# Side chain swaps in a minibinder for an Epilithonimonas protein

The target was the Por secretion system C-terminal sorting domain-containing protein from Epilithonimonas, possibly just one domain of it.

Target sequence: MVTLAADNSGKNGILIYKDNENFIVKSENNLDEVSVYDTVGRLIYISKNAKKEVLINKNNLPEGMYIIKAISRNTTITKKVLK

Starting minibinder: SSKYREQVAFFRAAINEMKADGVDPKKIKEIENKFEALRKKNGKGKPIPKKELKAFYKEIEKILGGKYTRYKHFFDYVLENN

Folding the sequences together gives this model.
């Protein structure tokens, strides 16, 4: 798998990026929550399964901006991603 | 502009989380009204200057009190990437 060099380096051990099929969230520690919001701020995806990797299939999502929130331990990060 | 759309989208996401968390609707409406006034003053479609965003987010903190930290991450992203 190729991680884009222009992606944010993992802040607090959490990395948010994408490939052709998915938005991808990876963490050194379990992800207590991963949430995705669309351009009107609507929550369109949530995972609370305490995994170190969450894949969010984006094939059926409209092109545009999305907001991904990831929570791990005491850290919450939020990042804009484009489809 | 992409900065303007980002500012609006992150604000809307924060508002939706406040609603889902059961934040007092009167407080939410006050915050929404303040954001709308700021957008109108600045001109729709134009990114709000960072200084004015910071001041607005501090107003949100005053309105929400201790609950503000729950939503701070939305606002921090916008300020860091203005």

All structures and binding effects here were computed rather than measured, so experiments might tell a different story.

## Helices 1 and 4 on the target's strands and loop

The first mutant carried R12L and H73Y, and its predicted verdict was neutral. On binder helix 1, Leu12 lay against the target's Val40 as arginine had. On helix 4, His73 had touched the target's Lys69 and Thr76 and hydrogen-bonded to its Thr78, while tyrosine kept only Thr76. Those lost contacts were apparently dispensable or offset, and the starting design remained the parent sequence.

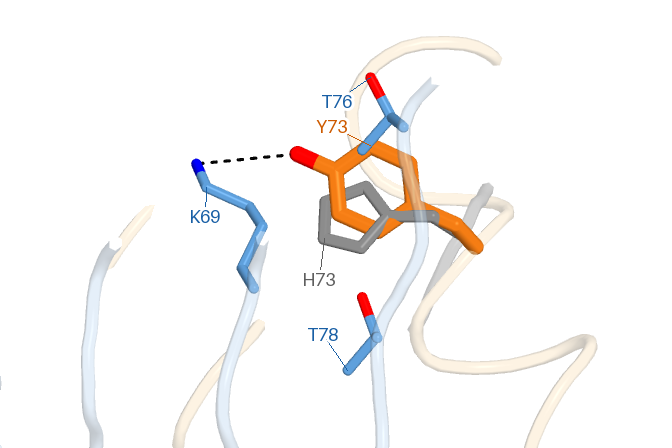
H73Y near target Lys69, Thr76 and Thr78, with the old side chain gray, the new one orange and target residues blue. In every panel, a dashed line is a polar contact in that particular model; some don't hold up in repeat predictions, and the text doesn't count them.

With R5A, A13V and K44P, predicted affinity rose. Binder position 5 still only grazed the target's Met65, and loop position 44 had no lasting contact. Val13 rested on the target's Tyr37 as alanine had, perhaps covering the ring better with its extra carbons. The binder's Glu17 also no longer sat near the like-charged target Glu33, though binder Phe74 lost touch with Tyr37. No swap could be credited alone, and all three entered the parent sequence.

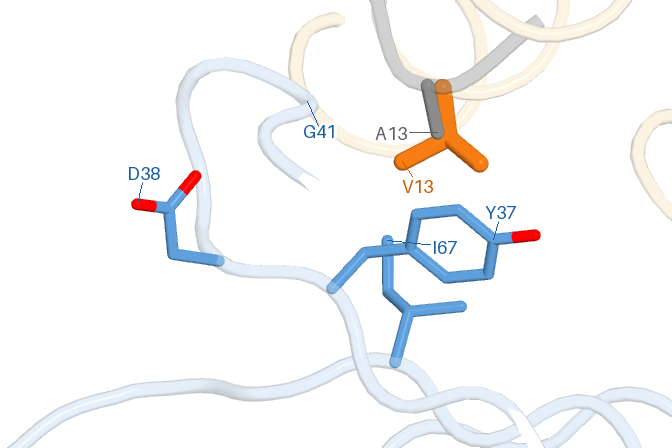
A13V with target Tyr37, Asp38, Gly41 and Ile67.

The mutant with S1G, A9W, F10Y and R12N performed far worse than the parent sequence in the predictions. It could not be placed reliably on the target, so its contacts were unknown. Binder Ala9 had sat against target Thr39, where tryptophan may have been too bulky. Binder Phe10 had nestled against target Ile67, Thr78 and Lys80, where an added hydroxyl may have been hard to accommodate.

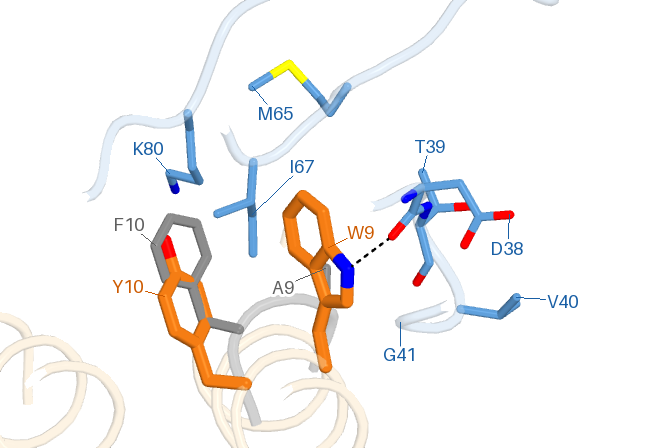
A9W and F10Y with target residues including Thr39, Ile67 and Lys80.

With F74M and Y77F on helix 4, the binder was predicted to underperform the parent sequence. Met74 kept phenylalanine's contact with target Thr78. Phe77 still lay along target Lys79 and Lys80 but, lacking a hydroxyl, lost tyrosine's hydrogen bond to the Lys80 backbone. That was a plausible cost, even though binder Arg12 gained a bond to the target's Thr39 backbone.

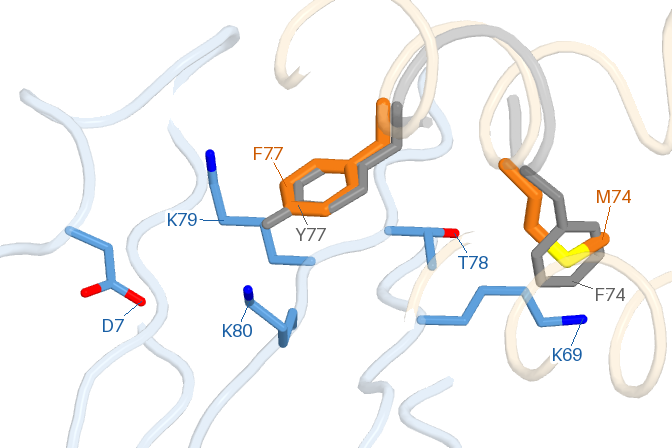
Y77F and F74M with target Asp7, Lys69, Thr78, Lys79 and Lys80.

For A9R, R12K and Y77H, the computed verdict was a large loss. No trustworthy binding arrangement emerged. Arginine put a long, charged chain where binder Ala9 had met target Thr39, and histidine was shorter than the tyrosine that had reached the target's Lys80 backbone. Either could have disrupted the fit.

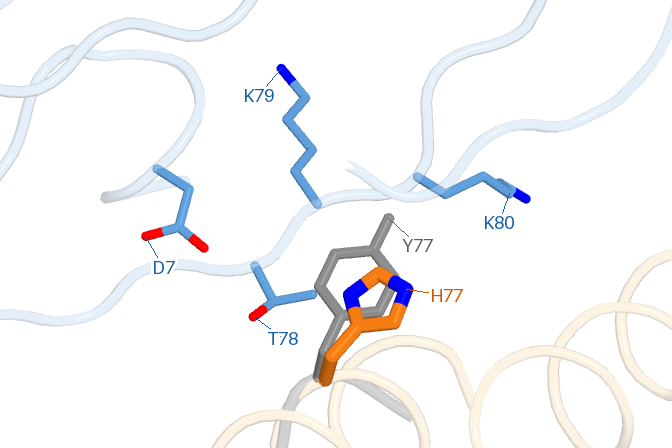
Y77H, laid onto the earlier design's pose, with target Asp7, Thr78, Lys79 and Lys80.

## The binder's ends, outer positions and helix 1 face

With Y4D and N82Q, modelled affinity went up. Neither position, one early in helix 1 and one at the binder's C-terminus, touched the target consistently before or after. Binder Arg12 gained the hydrogen bond to the target's Thr39 backbone, but that had also appeared in a losing mutant, so the contacts did not really explain the gain. Both swaps joined the parent sequence.

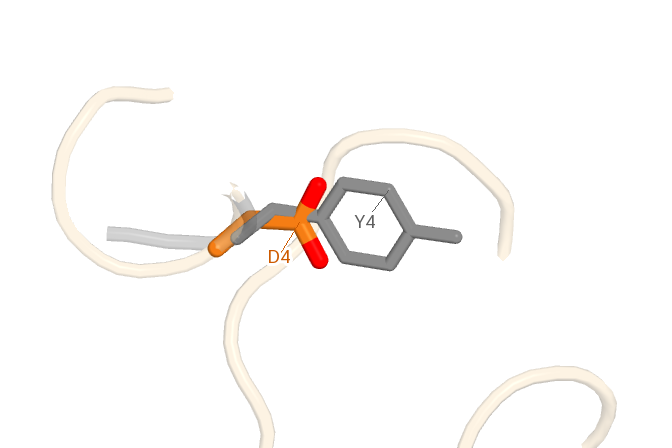
Y4D, with no target residue close enough to draw.

The A5G, E6D, R12K and Y77F mutant was predicted to do worse than the parent sequence. Binder Gly5 still brushed target Met65, and Asp6 preserved the salt bridge to target Lys80. Lys12 stayed on target Val40 but lost the Thr39 backbone bond, while Phe77 again lost the Lys80 backbone bond, along with a Thr78 contact. Glycine also tends to weaken helices. Y77F had now featured in two losses, though never alone.

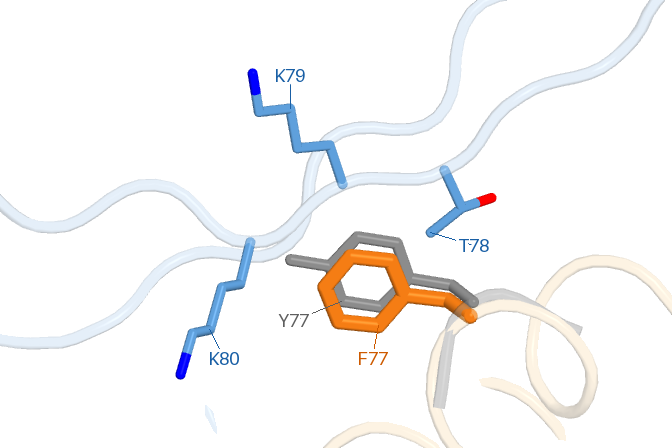
Y77F with target Thr78, Lys79 and Lys80.

With N33K and T69K, the binder matched the parent sequence in the model. These positions, on binder helices 2 and 4, made no sustained target contact with either side chain, so the added positive charges had no evident partner there.

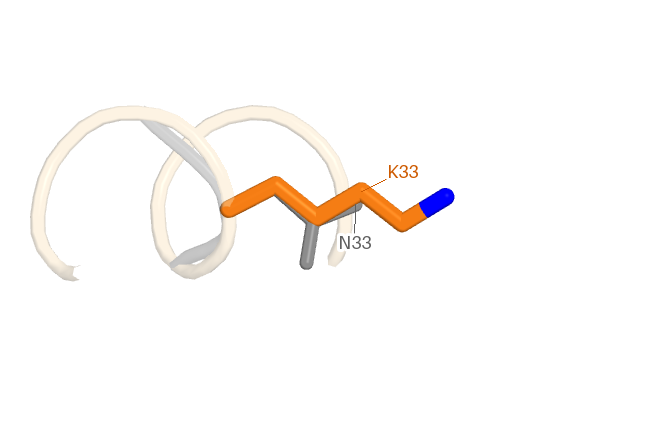
N33K, with no target residue within drawing range.

For A9V, R12M, V13I and N16S, the predicted result was a steep loss. The model found no dependable pose. These helix 1 positions had met the target's Thr39, Val40, Tyr37 and Gly41, respectively. Larger branched side chains at 9 and 13 may have crowded that surface, and serine may have been too short to replace Asn16's hydrogen bond to the Gly41 backbone.

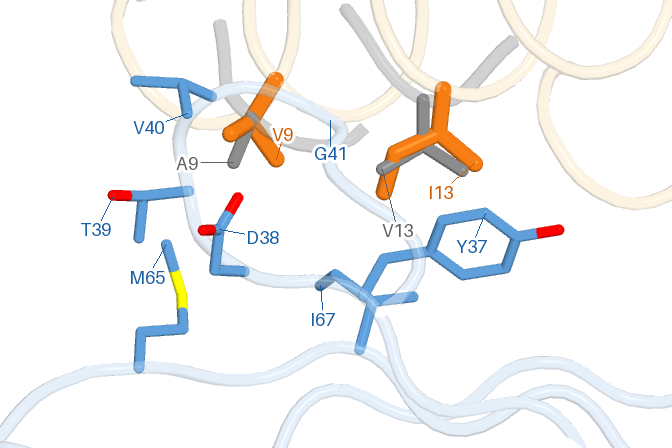
A9V and V13I with target residues including Tyr37, Thr39, Val40 and Gly41.

With N33K and R70K, predicted affinity stayed about where it was. Neither binder position engaged the target, and R70K kept its positive charge on helix 4. A salt bridge between binder Glu80 and target Lys11 disappeared without evident cost, suggesting it contributed little.

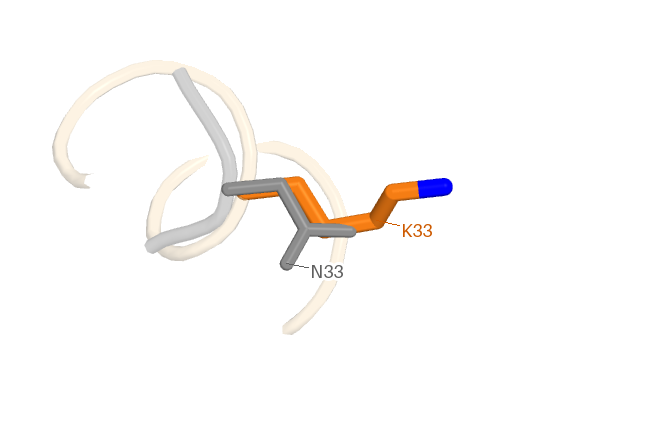
N33K, shown without any target residue nearby.

The T69K and R70K mutant performed on par with the parent sequence in the predictions. These neighbors on binder helix 4 formed no stable target contacts before or after, which probably explained the indifference.

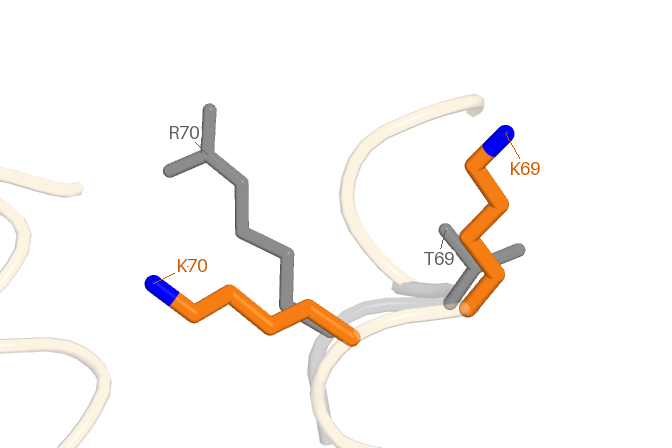
T69K and R70K, with no target residue near enough to show.

With N33K, T69K and R70K together, the binder was again predicted to equal the parent sequence. None of the lysines took hold of the target, and the trio achieved no more than the pairs had. The parent sequence stayed unchanged.

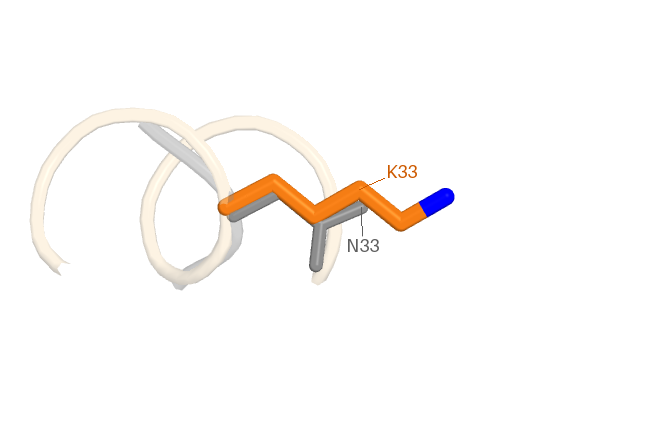
N33K, with the target too distant to draw.

## Aromatic side chains around the target's Thr78

For Y57F, R70K, H73F and V78L, the computed outcome was a large loss. Binder Phe73 kept target Thr76, lost Lys69, and bonded to Thr78 through backbone instead of as histidine had. Binder Arg12 lost its Thr39 bond, while Glu6 gained packing on target Lys80. Tyrosine had been tolerated at 73, so these contacts explained the drop poorly. Binder positions 57 and 78 did not engage the target, but swapping them may have disturbed the binder's own fold.

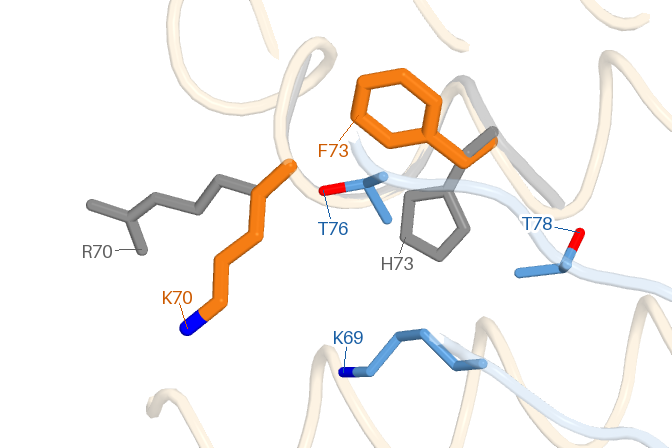
H73F and R70K with target Lys69, Thr76 and Thr78.

With F10I and Y77W, predicted affinity fell sharply. Binder Phe10 had spanned target Ile67, Thr78 and Lys80, whereas isoleucine reached only Ile67. Trp77 still lay along target Thr78, Lys79 and Lys80, but its hydrogen bond went to the backbone of Thr78 instead of Lys80. Losing the broad ring at 10 seemed a likely cause, although the larger ring at 77 could have contributed.

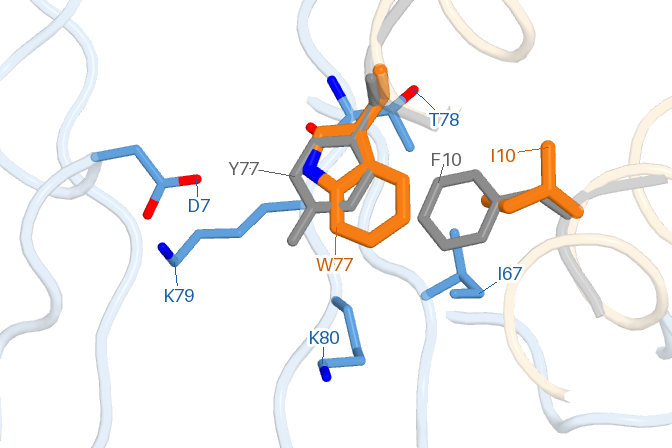
Y77W and F10I with target Asp7, Ile67, Thr78, Lys79 and Lys80.

The F56L, R70K and F74W mutant fared worse than the parent sequence in the model. Binder Trp74 reached target Tyr37, Ile67 and Lys69 as well as phenylalanine's partner, Thr78. Meanwhile binder Glu17 lost both its hydrogen bond and its packing with Tyr37, so the bigger ring may have displaced a useful partner. F56L, on helix 3 and out of contact with the target, might also have loosened the fold.

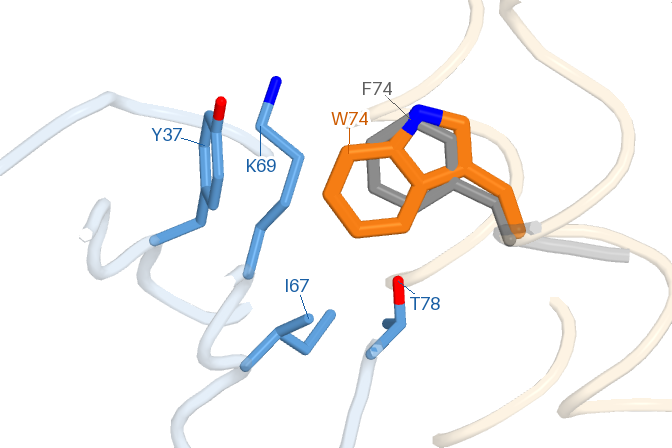
F74W with target Tyr37, Ile67, Lys69 and Thr78.

With Y77R and E80M, the binder was expected to match the parent sequence. Arg77 kept its packing only on target Lys79 and hydrogen-bonded to the backbone of Thr78 instead of Lys80, while binder Glu6 gained packing on Lys80. Binder Met80 gave up the salt bridge to target Lys11. Position 77 thus did not strictly need a ring, perhaps because arginine could still reach and bond to the strand's backbone.

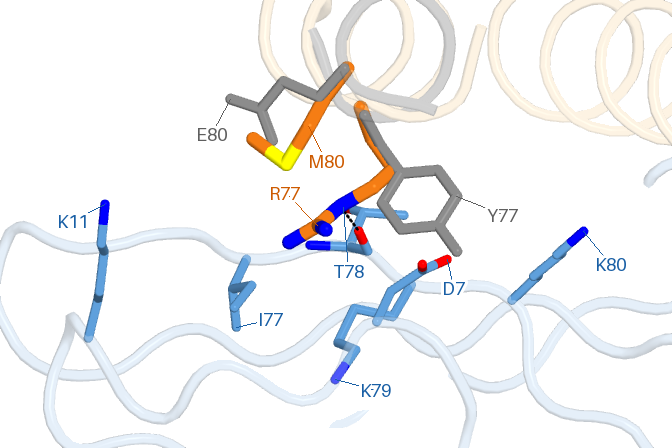
Y77R and E80M with target residues including Lys11, Thr78, Lys79 and Lys80.

## The Gly41 loop and its neighboring strands

For A9N and N16L, the predicted verdict was a heavy loss. The binder had no convincing placement on the target. Leucine's side chain could not make Asn16's hydrogen bond to the target's Gly41 backbone, and asparagine added bulk against target Thr39. Every mutant that enlarged binder Ala9 had lost its pose, though always with other swaps present.

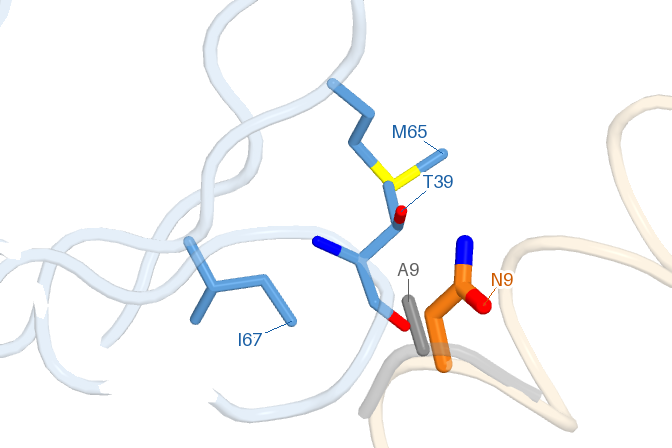
A9N with target Thr39, Met65 and Ile67.

With F10N, E17I and F74T, computed affinity dropped steeply. Again the pose was too uncertain to interpret. The swaps removed both binder phenylalanines that had rested on target Thr78, plus the glutamate that had hydrogen-bonded to target Tyr37 and paired with target Lys69. Stripping hydrophobic packing and a polar anchor together probably left too little to hold the binder in place.

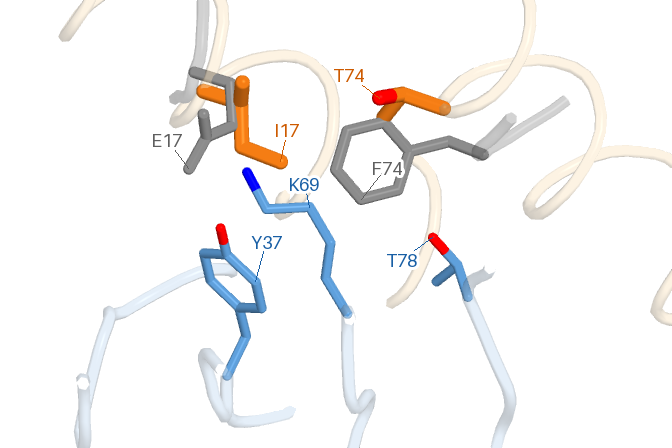
E17I and F74T, laid onto the earlier design's pose, with target Tyr37, Lys69 and Thr78.

The P47A, T69K, R70K and H73M mutant was predicted to perform better than the parent sequence. Binder Met73 lay on target Thr76 and Thr78, giving up histidine's Thr78 hydrogen bond and its contact with target Lys69. A flexible, nonpolar chain may have suited the threonine methyl groups better. The other swaps made no lasting target contact, and the salt bridge from binder Glu80 to target Lys11 vanished. Since T69K with R70K had been neutral, H73M or the loop swap P47A was the likelier cause. All four were kept.

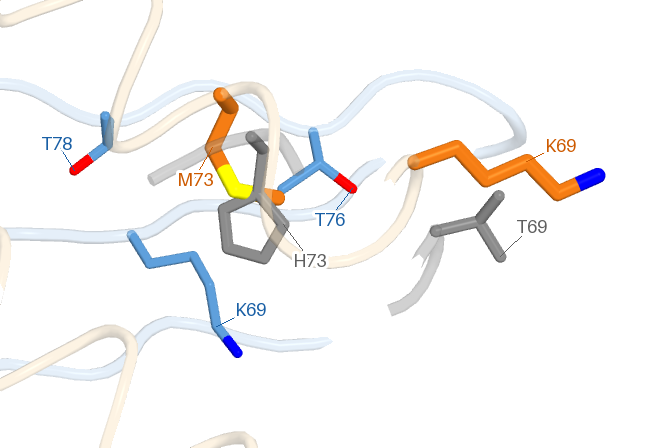
H73M and T69K with target Lys69, Thr76 and Thr78.

## What the target wants from a binder

That mutant was the best overall, with a confidently modelled interface and a far better predicted standing than the start. It carried Y4D, R5A, A13V, K44P, P47A, T69K, R70K, H73M and N82Q.

Final sequence: SSKDAEQVAFFRVAINEMKADGVDPKKIKEIENKFEALRKKNGPGKAIPKKELKAFYKEIEKILGGKYKKYKMFFDYVLENQ

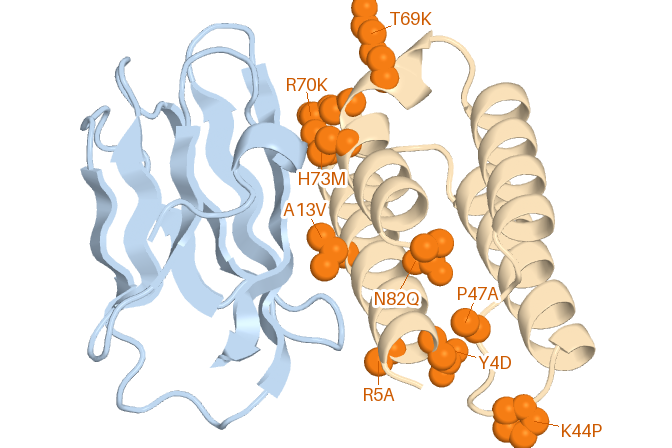
The final complex, with the target pale blue, the binder pale orange and side chains that differ from the start as orange spheres.

On binder helix 1, the predictions favored a small Ala9 against target Thr39, a broad Phe10 across Ile67, Thr78 and Lys80, and a compact Val13 on Tyr37 and Gly41. Polar binder residues framed this patch: Glu6 paired with target Lys80, Asn16 bonded to the Gly41 backbone, and Glu17 engaged Tyr37 and Lys69. Position 12 covered target Val40 and accepted arginine or leucine.

On binder helix 4, they favored Met73 over the target's Thr76 and Thr78, Phe74 on Thr78, and a long hydrogen-bond donor at 77 reaching the target's backbone, with tyrosine retained and arginine tolerated. Lysines at binder positions 33, 69 and 70 made little difference.

Because swaps always came in groups, the cautions remained inferences. The predictions argued against enlarging binder Ala9, replacing Phe10, removing the polar groups of Asn16, Glu17 or Tyr77, and putting tryptophan at 74 or 77.